# Side-chain substitutions in a minibinder against a beta-ketoacyl synthase domain

The surface covered here is a mostly greasy patch with a polar rim. On the target, two helices and the loop between them offer valines, an isoleucine, a phenylalanine and a methionine. Beside them runs an exposed strand whose backbone is free to pair with a strand from a partner. Glutamines, asparagines, serines and arginines are scattered around the edges.

The target is the beta-ketoacyl synthase N-terminal domain-containing protein from Pseudoalteromonas, and the sequence shown may be only one domain of it. Enzymes of this family join acyl units in fatty acid and polyketide synthesis. The binder is a 69-residue minibinder. None of these proteins has been made or tested: the structures are computed, and so are the effects on binding.

Target sequence: MMEQSISSRLKISIADCKPPARLKGKDVRCDPLASASIRCVERLLSESSLMLPETTSVVVITKTGCVSHINKVVEAAQQSRPRQGFFSRGGPQMLANYCSIAFDLHGASYTYFIQQNPDSRTVVENIVNSLVKEKILEQVLLIEADYVGDELVVEAMYLDSCLL

Starting binder sequence: MTIIELVKLFLKYEKEFYEKEGKPVPYFQSDVKNKKPLRIVEDLSKDIIPFVVLPPEEAEEYLKEIKNN

Predicted structure:
């Protein structure tokens, strides 16, 4: 029997979301949403006994991204001379990169910022499923991650082209 | 302001910063069409911004360049 997808979910308050051990000792400050995403993937691996191949791609779908950080960068640019590090380390794409760093994943990675509507989510899901079906991406760690009020809400799903 | 508008402002200010510094904008924010996949089209919906995110080894090389500056 073949699994089409393996998934896990995490909902945690911003205040309760501590930096993940996988990034401990690296001089990398990450947004709480990145911490929650890494922890959700850890739950996925633990619950499924998966090992993620190095070729795994990280694909993030998000309605908010790391919006607190993105706001701070934009505000700094509007009010003062921004530094190069603001854009490089705090970019909206970094949620995918934090996960790829935490799990040593070297597949091509993508981030989709979407508006809150079901059509946008479906378009992106169809794109990702097509990429996997056509073996353009071999394994995908698909992460939907959002700020919802004072909470961090993450769903992580594993897709493997060999299992489709 | 929507998340789409906010991200577009980020990209605008990033472009302006790198142009003023005389440096190329990092590939992280490149057009999805330039990196693959073949099925991602920028105009599928105005409600979607796709980012092609470089693999961590390429991102690490970029981060190493910043530390040297």
């Amino acid at each position: 029997m073949m699994e089409q997808s393996i998934s896990s979910r995490l909902k945690i308050s911003i205040a309760d979301c501590k930096p993940p051990a996988r990034l401990k000792g690296k001089d990398v400050r990450c947004d709480p949403l990145a911490s929650a995403s890494i922890r959700c993937v850890e739950r996925l691996l633990s619950e499924s006994s998966l090992m993620l191949p190095e070729t795994t791609s990280v694909v993030v779908i998000t309605k908010t991204g790391c919006v607190s950080h993105i706001n701070k960068v934009v505000e700094a640019a509007q009010q003062s001379r921004p530094r190069q590090g603001f854009f490089s380390r705090g970019g909206p794409q970094m949620l995918a990169n934090y996960c790829s760093i935490a799990f040593d994943l070297h597949g091509a990675s993508y981030t989709y910022f979407i508006q809150q509507n079901p059509d946008s989510r479906t378009v992106v899901e169809n794109i990702v499923n097509s990429l996997v079906k056509e073996k353009i991406l071999e394994q995908v760690l698909l992460i939907e991650a959002d700020y919802v009020g004072d909470e961090l809400v993450v769903e992580a799903m594993y897709l493997d082209s060999c299992l489709l | 302001m929507t998340i789409i508008e906010l991200v577009k402002l980020f990209l605008k200010y990033e472009k302006e910063f790198y142009e003023k510094e005389g440096k190329p904008v990092p590939y992280f924010q490149s057009d999805v069409k330039n990196k693959k996949p073949l099925r991602i089209v920028e105009d599928l919906s105005k409600d979607i911004i796709p980012f092609v995110v470089l693999p961590p080894e390429e991102a690490e090389e970029y981060l190493k360049e910043i530390k040297n500056n």

In the starting model, binder helix 1 (I3, L6, F10, Y13, F17) lay along target residues V67, I70, V74 and F87. Binder strand 2 (I48 to V53) paired through its backbone with target strand residues S109, T111 and F113. Binder helix 2 (P56, A59, Y62, I66) covered target residues from S88 to H106. Each step below changed one or two binder residues in "the parent", meaning the best design so far.

## Step 1: Q29N + I66K

This step paired a substitution in a binder loop, Q29N, with one near the end of helix 2, I66K. The pair was predicted to bind better than the starting design, so both substitutions were carried forward. Residue 29 had no lasting contact with the target before or after. I66 had rested against the target's S88 and R89, while K66 only grazed G85. The contacts therefore don't explain the gain. One possible reason is that a charged side chain is more at ease than a greasy one at a water-exposed edge, but the two substitutions were not separated.

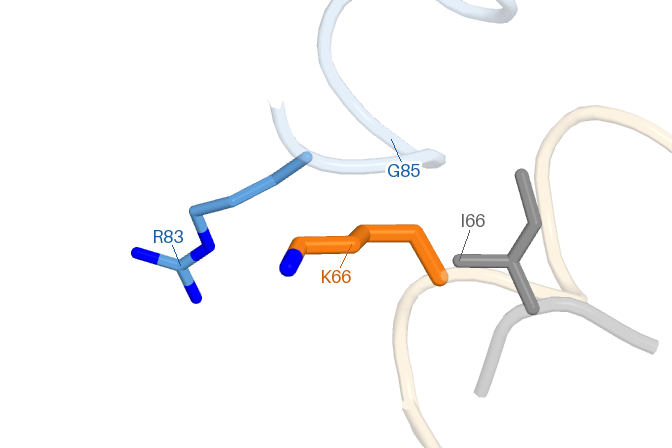
Close-up of I66K with the old side chain in gray, the new one in orange and target residues R83 and G85 in blue, the old binder being laid onto the new pose. Throughout, dashed lines are the polar contacts of just the one model drawn; the description keeps to bonds found in a majority of the models.

## Step 2: K36G + K66L

Here K36G, in the loop before strand 1, was combined with K66L on helix 2. Together they were expected to hurt binding, and the parent stayed as it was. K36 had only brushed the target's A108 and Y110, and G36 touched nothing. L66 did gain contact with the target's G85 and R89, yet binder V53 lost A96 and Y110, and the backbone hydrogen bond from L54 to N97 disappeared. More contact at position 66 did not bring a better prediction, perhaps because leucine is greasy at a polar edge. K36G may also share the blame.

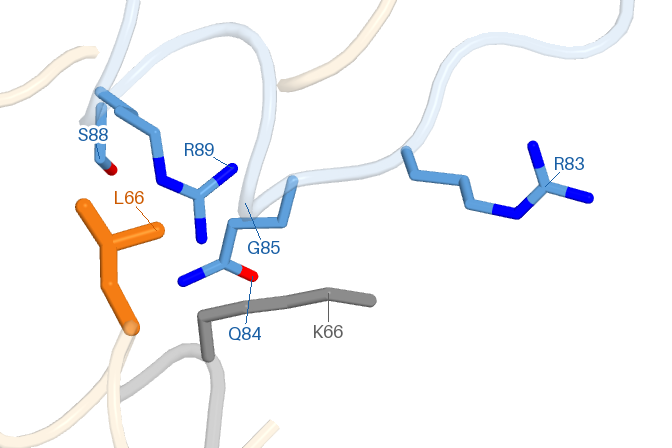
Close-up of K66L, with target residues R83, Q84, G85, S88 and R89 drawn.

## Step 3: L38M

L38M changed a residue on binder strand 1. It was computed to be neutral, and the parent was kept. L38 had leaned on the target's Y110, whereas M38 leaned on Y112. Both side chains are greasy and similar in size, and each found a tyrosine to rest on, which probably accounts for the small effect.

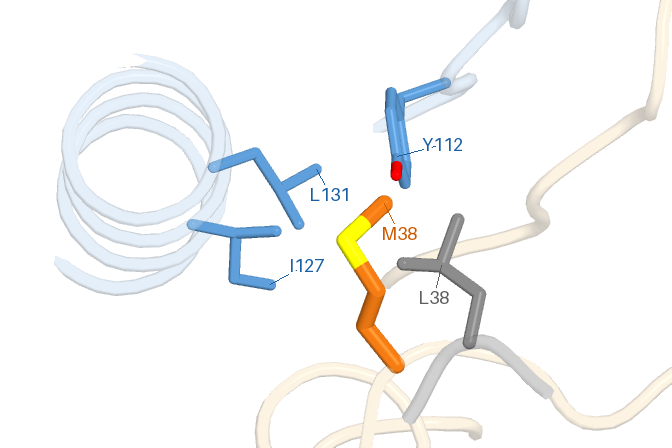
Close-up of L38M, with target residues Y112, I127 and L131 drawn and the old binder laid onto the new pose.

## Step 4: L6K

L6K placed a charged residue on binder helix 1, facing the target's helix. It was predicted to bind about as well as the parent, which remained in place. L6 had nestled against the target's I70 and V74; K6 gave up both and made a hydrogen bond to N71. Elsewhere, binder Y13 lost Q78 and D47 lost its packing on Q115, while L63 gained D27. The new polar contact may roughly have paid for the lost greasy ones.

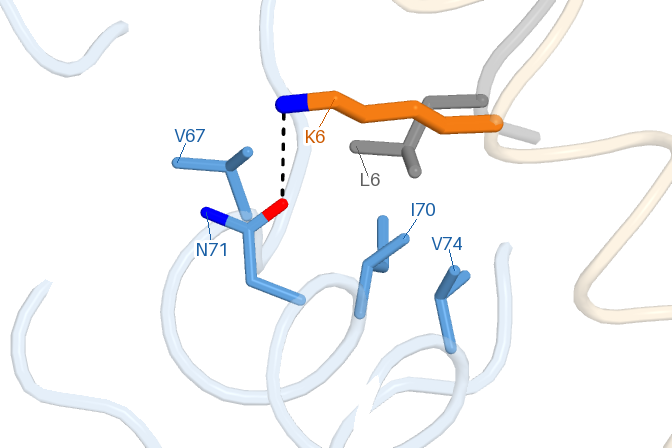
Close-up of L6K, with target residues V67, I70, N71 and V74 drawn.

## Step 5: F17H

F17H altered the far end of binder helix 1. The substitution was computed to be unfavorable, so F17 was retained. The phenylalanine had covered the target's P82, R83, Q84 and F87, and the histidine kept only F87. Histidine is smaller and more polar, so it probably fills this spot less well.

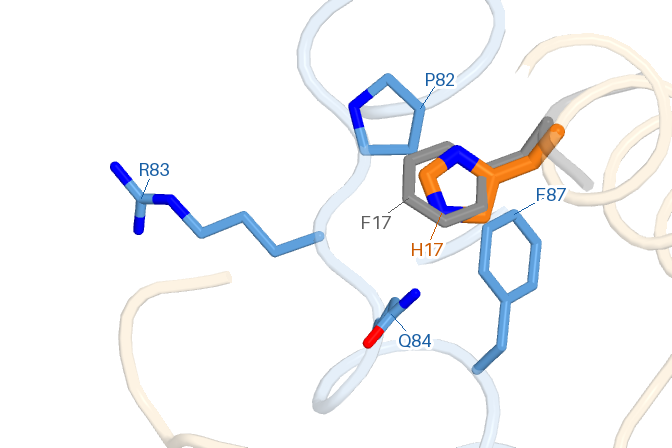
Close-up of F17H, with target residues P82, R83, Q84 and F87 drawn.

## Step 6: F51H + L63M

This step joined F51H, in the middle of binder strand 2, with L63M on helix 2. The double change was predicted to bind worse, and neither substitution was kept. F51 had packed against the target's P92 and F113; H51 sat by Q93 and T111 instead, though its backbone pairing with T111 survived. L63 had touched S88, R89, M94 and Y98, and M63 held none of them. The loss of greasy contact at both places is a likely cause, but the step cannot say which mattered more.

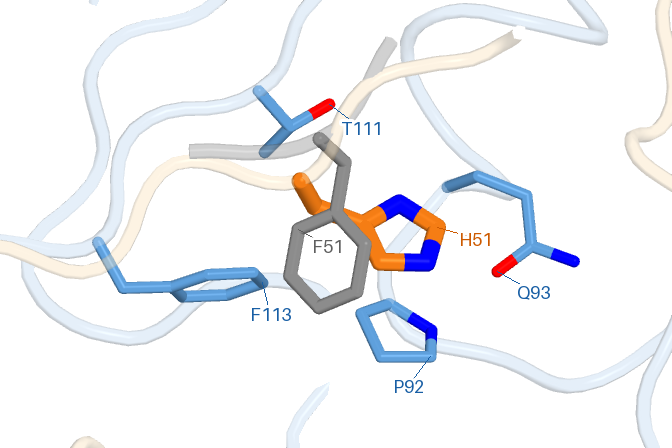
Close-up of F51H, with target residues P92, Q93, T111 and F113 drawn.

## Step 7: N69S

N69S changed the last residue of the binder, in its loose C-terminal tail. It was expected neither to help nor to hurt, and the parent carried on unchanged. Neither side chain had a lasting contact with the target. Binder I40 lost its contact with I127, with no visible penalty. A swap between two small polar residues away from the interface would be expected to matter little.

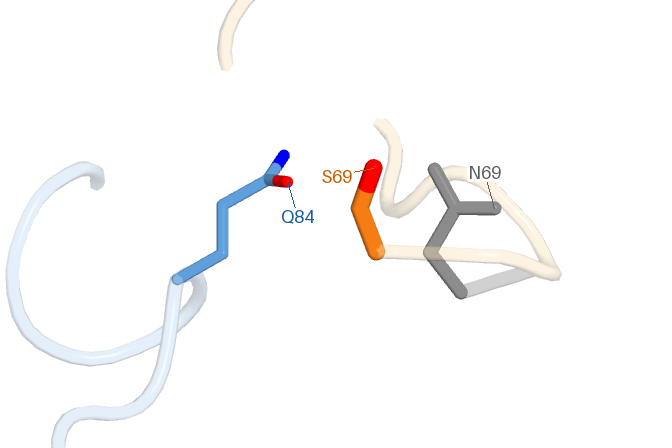
Close-up of N69S, with target residue Q84 drawn.

## Step 8: D47L + P55A

D47L, in the loop leading into binder strand 2, came together with P55A, in the loop after that strand. The pair was expected to hurt, and the parent was retained. D47 had paired backbone to backbone with the target's Q115 and packed on it; L47 did neither. P55 had merely skimmed N97, and A55 lost even that. The whole binder also moved, and I48 let go of I114, S120 and V123. Losing the anchor at Q115 probably contributed, though P55A was changed as well.

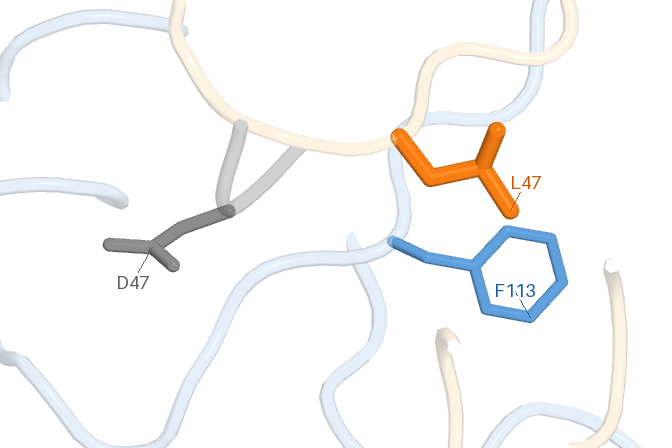
Close-up of D47L, with target residue F113 drawn and the old binder laid onto the new pose.

## Step 9: I3S + I48M

I3S, near the start of helix 1, was tried with I48M on strand 2. The combination was predicted to bind about equally well, and the parent did not change. I3 had packed on the target's K63, T64 and F113; S3 kept T64 and made a hydrogen bond to the backbone of K63. I48 had touched I114, S120, V123 and V124, while M48 held I114 and V124 and added Y112. The binder shifted, with R39 gaining a hydrogen bond to Q93 and V53 losing A96 and N97. Gains and losses seem to have balanced, but their separate weights are unknown.

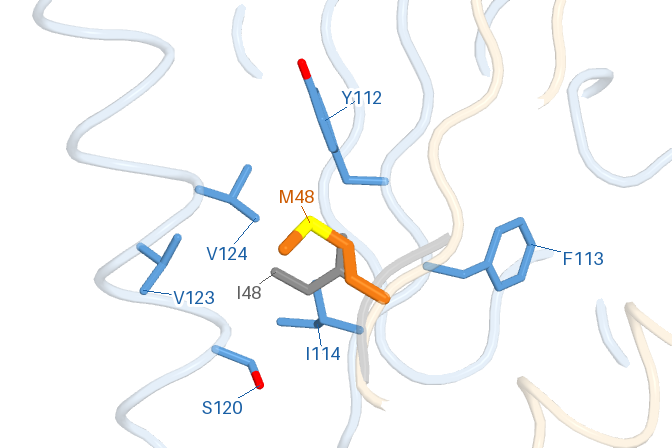
Close-up of I48M, with target residues Y112, F113, I114, S120, V123 and V124 drawn.

## Step 10: T2G + E14W

This step combined T2G, at the binder's N-terminus, with E14W on helix 1. The pair was predicted to bind far worse than the parent, which was left as it stood. T2 had rested on the target's Q115, and E14 on F87. Neither G2 nor W14 could be placed reliably in the model, so their contacts can't be read. Tryptophan is much bulkier than glutamate and may not have fitted, but that is a guess, and T2G may have added to the damage.

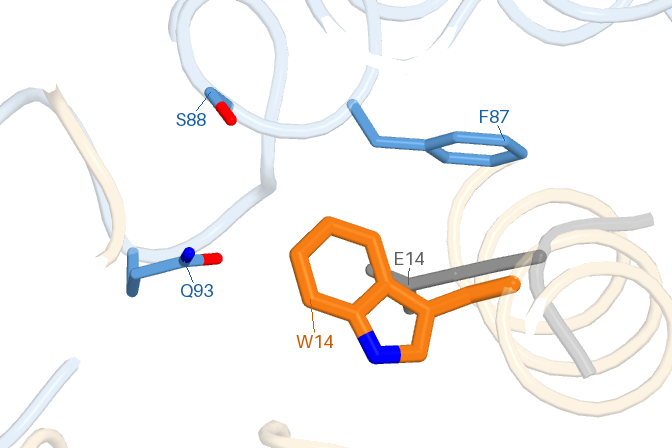
Close-up of E14W, with target residues F87, S88 and Q93 drawn.

## Step 11: P56H

P56H changed the first turn of binder helix 2. It was computed to be unfavorable, and P56 stayed. The proline had packed on the target's S100, I101, L105 and H106. The histidine kept I101 and H106 and gained a hydrogen bond to D104, but lost S100 and L105. The binder also shifted, costing the L54 backbone hydrogen bond to N97. The new polar contact apparently did not make up for the lost packing.

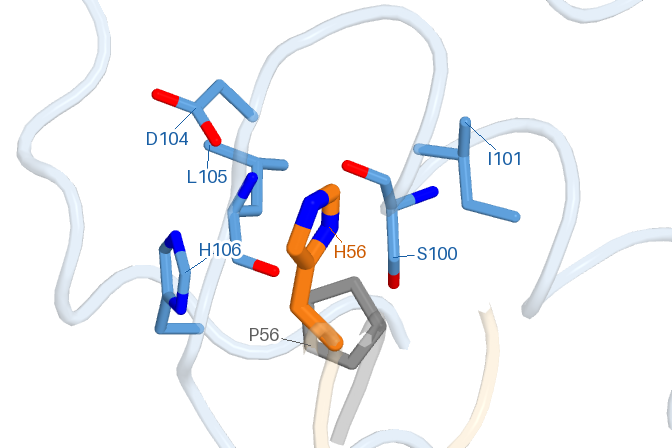
Close-up of P56H, with target residues S100, I101, D104, L105 and H106 drawn.

## Step 12: L38V + K66N

L38V on strand 1 was joined with K66N on helix 2. Together they were computed to leave binding roughly unchanged, so L38 and K66 remained. V38 stayed against the target's Y110, as L38 had. K66 had hardly met G85, whereas N66 formed hydrogen bonds to Q84 and S88. Those bonds brought no predicted gain, perhaps because polar groups at an exposed edge can bond to water just as well.

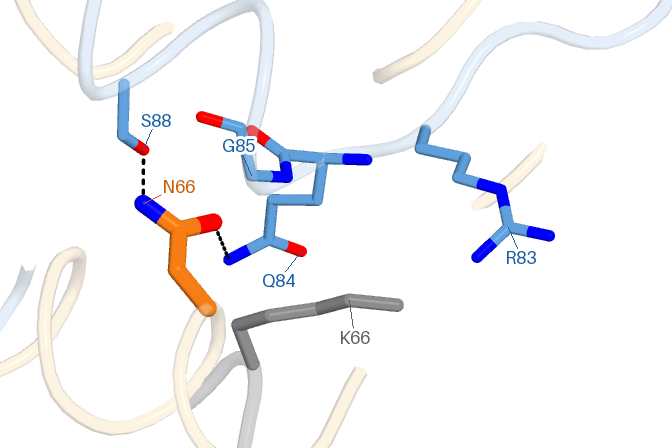
Close-up of K66N, with target residues R83, Q84, G85 and S88 drawn.

## Step 13: F28D

F28D put a negative charge in the loop between the binder's helix 1 and strand 1. It was predicted to make little difference, and F28 was kept. In the parent's model F28 had no steady hold on the target, and D28 had none either. With nothing to lose there, a neutral result is unsurprising.

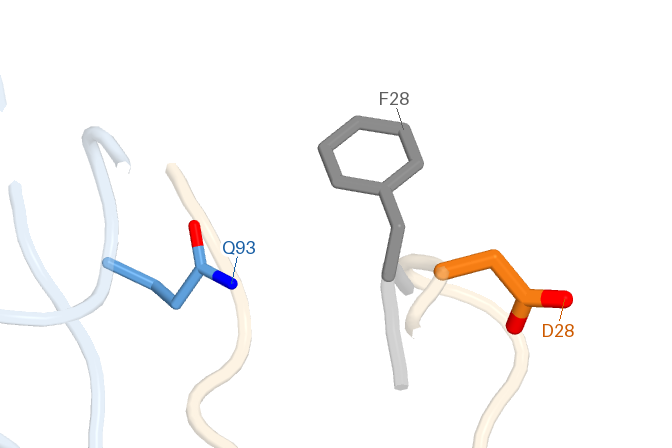
Close-up of F28D, with target residue Q93 drawn.

## Step 14: F10A + R39Q

F10A, in the middle of helix 1, came with R39Q on strand 1. The two were expected to hurt binding, and neither was adopted. F10 had filled a pocket formed by the target's I70, V73, F87, G90, G91 and P92; A10 made only faint contact with four neighbors there. R39 had just reached I136, and Q39 reached nothing. Shrinking a large aromatic ring to a methyl group is the likelier cause, though R39Q was not tested alone.

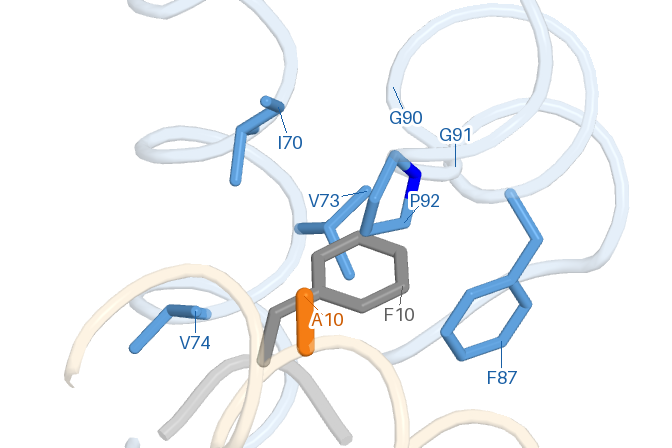
Close-up of F10A, with target residues I70, V73, V74, F87, G90, G91 and P92 drawn.

## Step 15: T2Q + I49L

T2Q at the N-terminus was paired with I49L on strand 2. The pair was predicted to bind better, and both substitutions joined the parent. Q2 rested on the target's Q115 just as T2 had, and L49 kept the backbone pairing with F113. Binder I40 lost I127. The listed contacts offer no explanation for the improvement, nor do they show which substitution brought it.

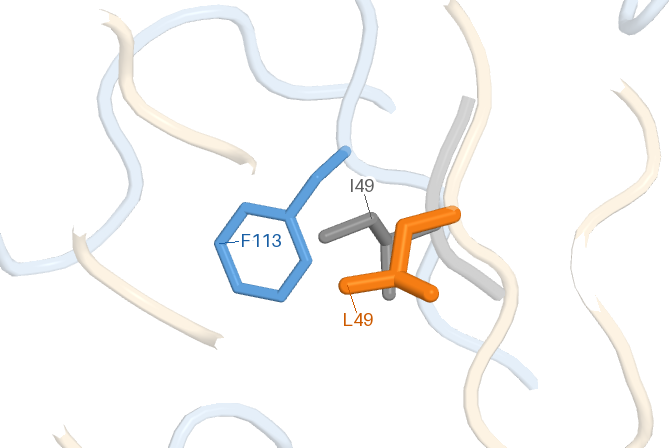
Close-up of I49L, with target residue F113 drawn.

## Step 16: Q2R + Y27F

Q2R was combined with Y27F, in the loop after helix 1. This was computed to be neither favorable nor unfavorable, and the parent kept Q2 and Y27. R2 still lay on the target's Q115. Y27 had made a hydrogen bond to Q93, while F27, which lacks the hydroxyl, only skirted Q93 and M94. That hydrogen bond may be worth little, unless Q2R hid its loss.

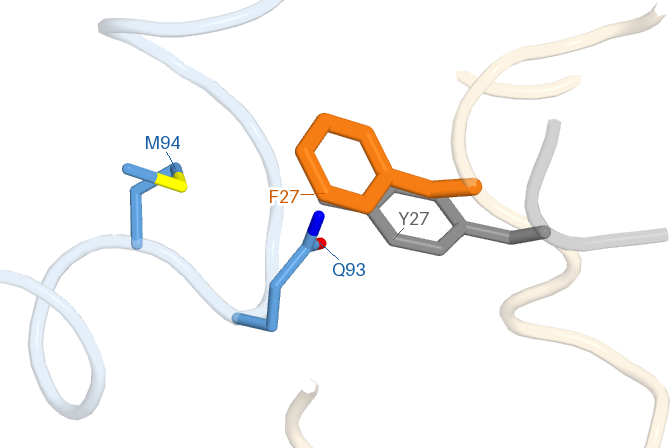
Close-up of Y27F, with target residues Q93 and M94 drawn.

## Step 17: I3V + L6Y

Two helix 1 residues changed here, I3V and L6Y. The pair was predicted to bind worse, so I3 and L6 were retained. V3 held the same target residues as I3: K63, T64 and F113. L6 had packed on I70, but Y6 made only weak contact with I70, N71 and V74. The bulkier tyrosine may not settle well against this helix, although the smaller valine could also have cost something.

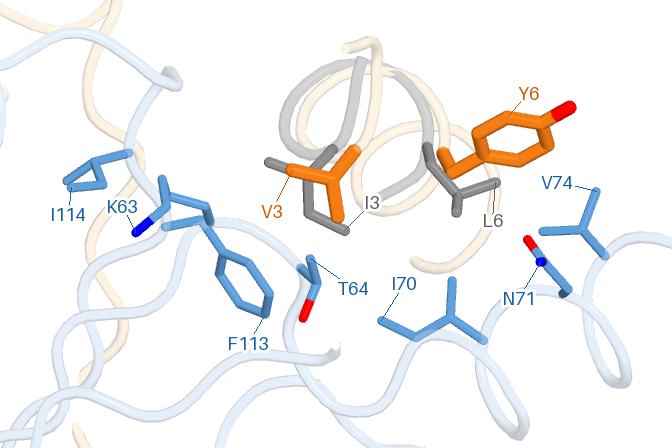
Close-up of I3V and L6Y, with target residues K63, T64, I70, N71, V74, F113 and I114 drawn.

## Step 18: P50V

P50V replaced a proline within binder strand 2. It was predicted to bind far better than the parent, and V50 was carried forward. Both side chains packed on the target's Y112. Around them, L44 also reached Y112, F51 gained Q93 and P55 gained G107, while V53 lost A96, N97 and S109. Valine suits strands and proline generally does not, so a better-formed strand is a plausible reason.

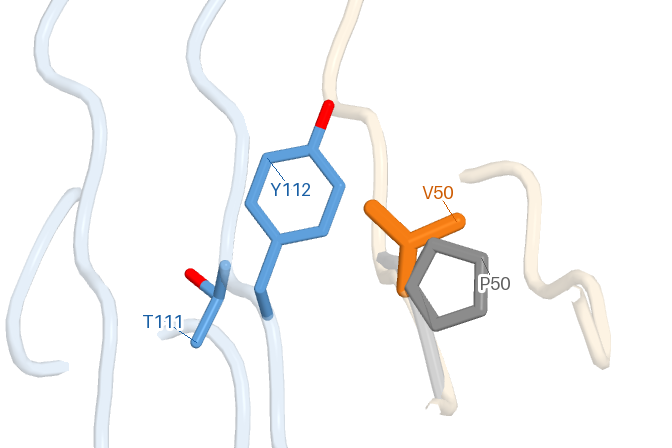
Close-up of P50V, with target residues T111 and Y112 drawn.

## Step 19: Y18I

Y18I changed a residue near the end of helix 1. It was expected to help, and I18 entered the design. Y18 had packed on the target's Q84 and F87, and I18 held neither. The neighboring loop closed in instead: V25 met F87, and P26 packed on Q84 and made a backbone hydrogen bond to S88. F51 lost Q93. Removing the large tyrosine may have made room for that loop.

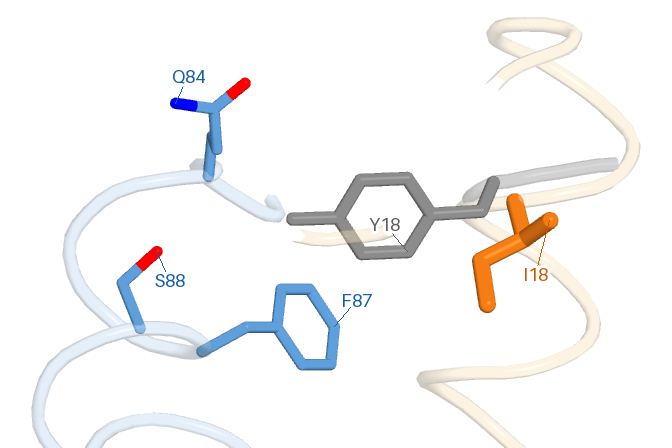
Close-up of Y18I, with target residues Q84, F87 and S88 drawn.

## The final design

The best design overall was the one from step 19, carrying T2Q, Y18I, Q29N, I49L, P50V and I66K. It was predicted to bind far better than the starting design.

Final binder sequence: MQIIELVKLFLKYEKEFIEKEGKPVPYFNSDVKNKKPLRIVEDLSKDILVFVVLPPEEAEEYLKEKKNN

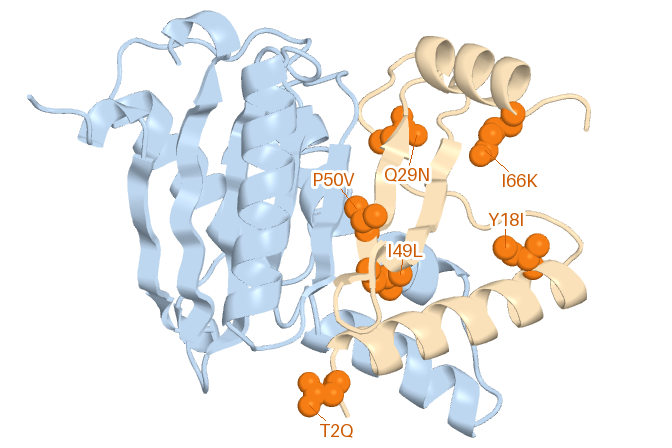
The whole final complex, with the target in pale blue, the binder in pale orange and the side chains that differ from the start as orange spheres.

## What this target wants from a binder

The predictions favor a greasy helix laid against the target's I70, V73, V74 and F87. Position 17 calls for a large aromatic side chain, since histidine alone was unfavorable there. Position 10 probably does too, though alanine was tried only alongside R39Q. Position 6 is more forgiving: leucine and lysine were predicted to be equivalent, while tyrosine did worse in company with I3V.

The second requirement is a well-formed strand beside target residues S109 to F113. Valine at position 50 was the clearest single gain, so proline is best avoided there. A phenylalanine at 51 and an aspartate at 47 appear worth keeping, but their replacements were each tested with a second change. Proline at 56, packed near I101 and L105, was favored over histidine.

At the rim, extra contact was a poor guide. Position 66 seems to prefer a polar residue to leucine or isoleucine, although it never changed alone. At position 18, a smaller isoleucine that let the nearby loop approach was favored over a tyrosine with contacts of its own. Positions 38 and 69 tolerated similar residues, and 28 tolerated even a charge. The predictions warn most strongly against T2G with E14W, where the blame remains unassigned.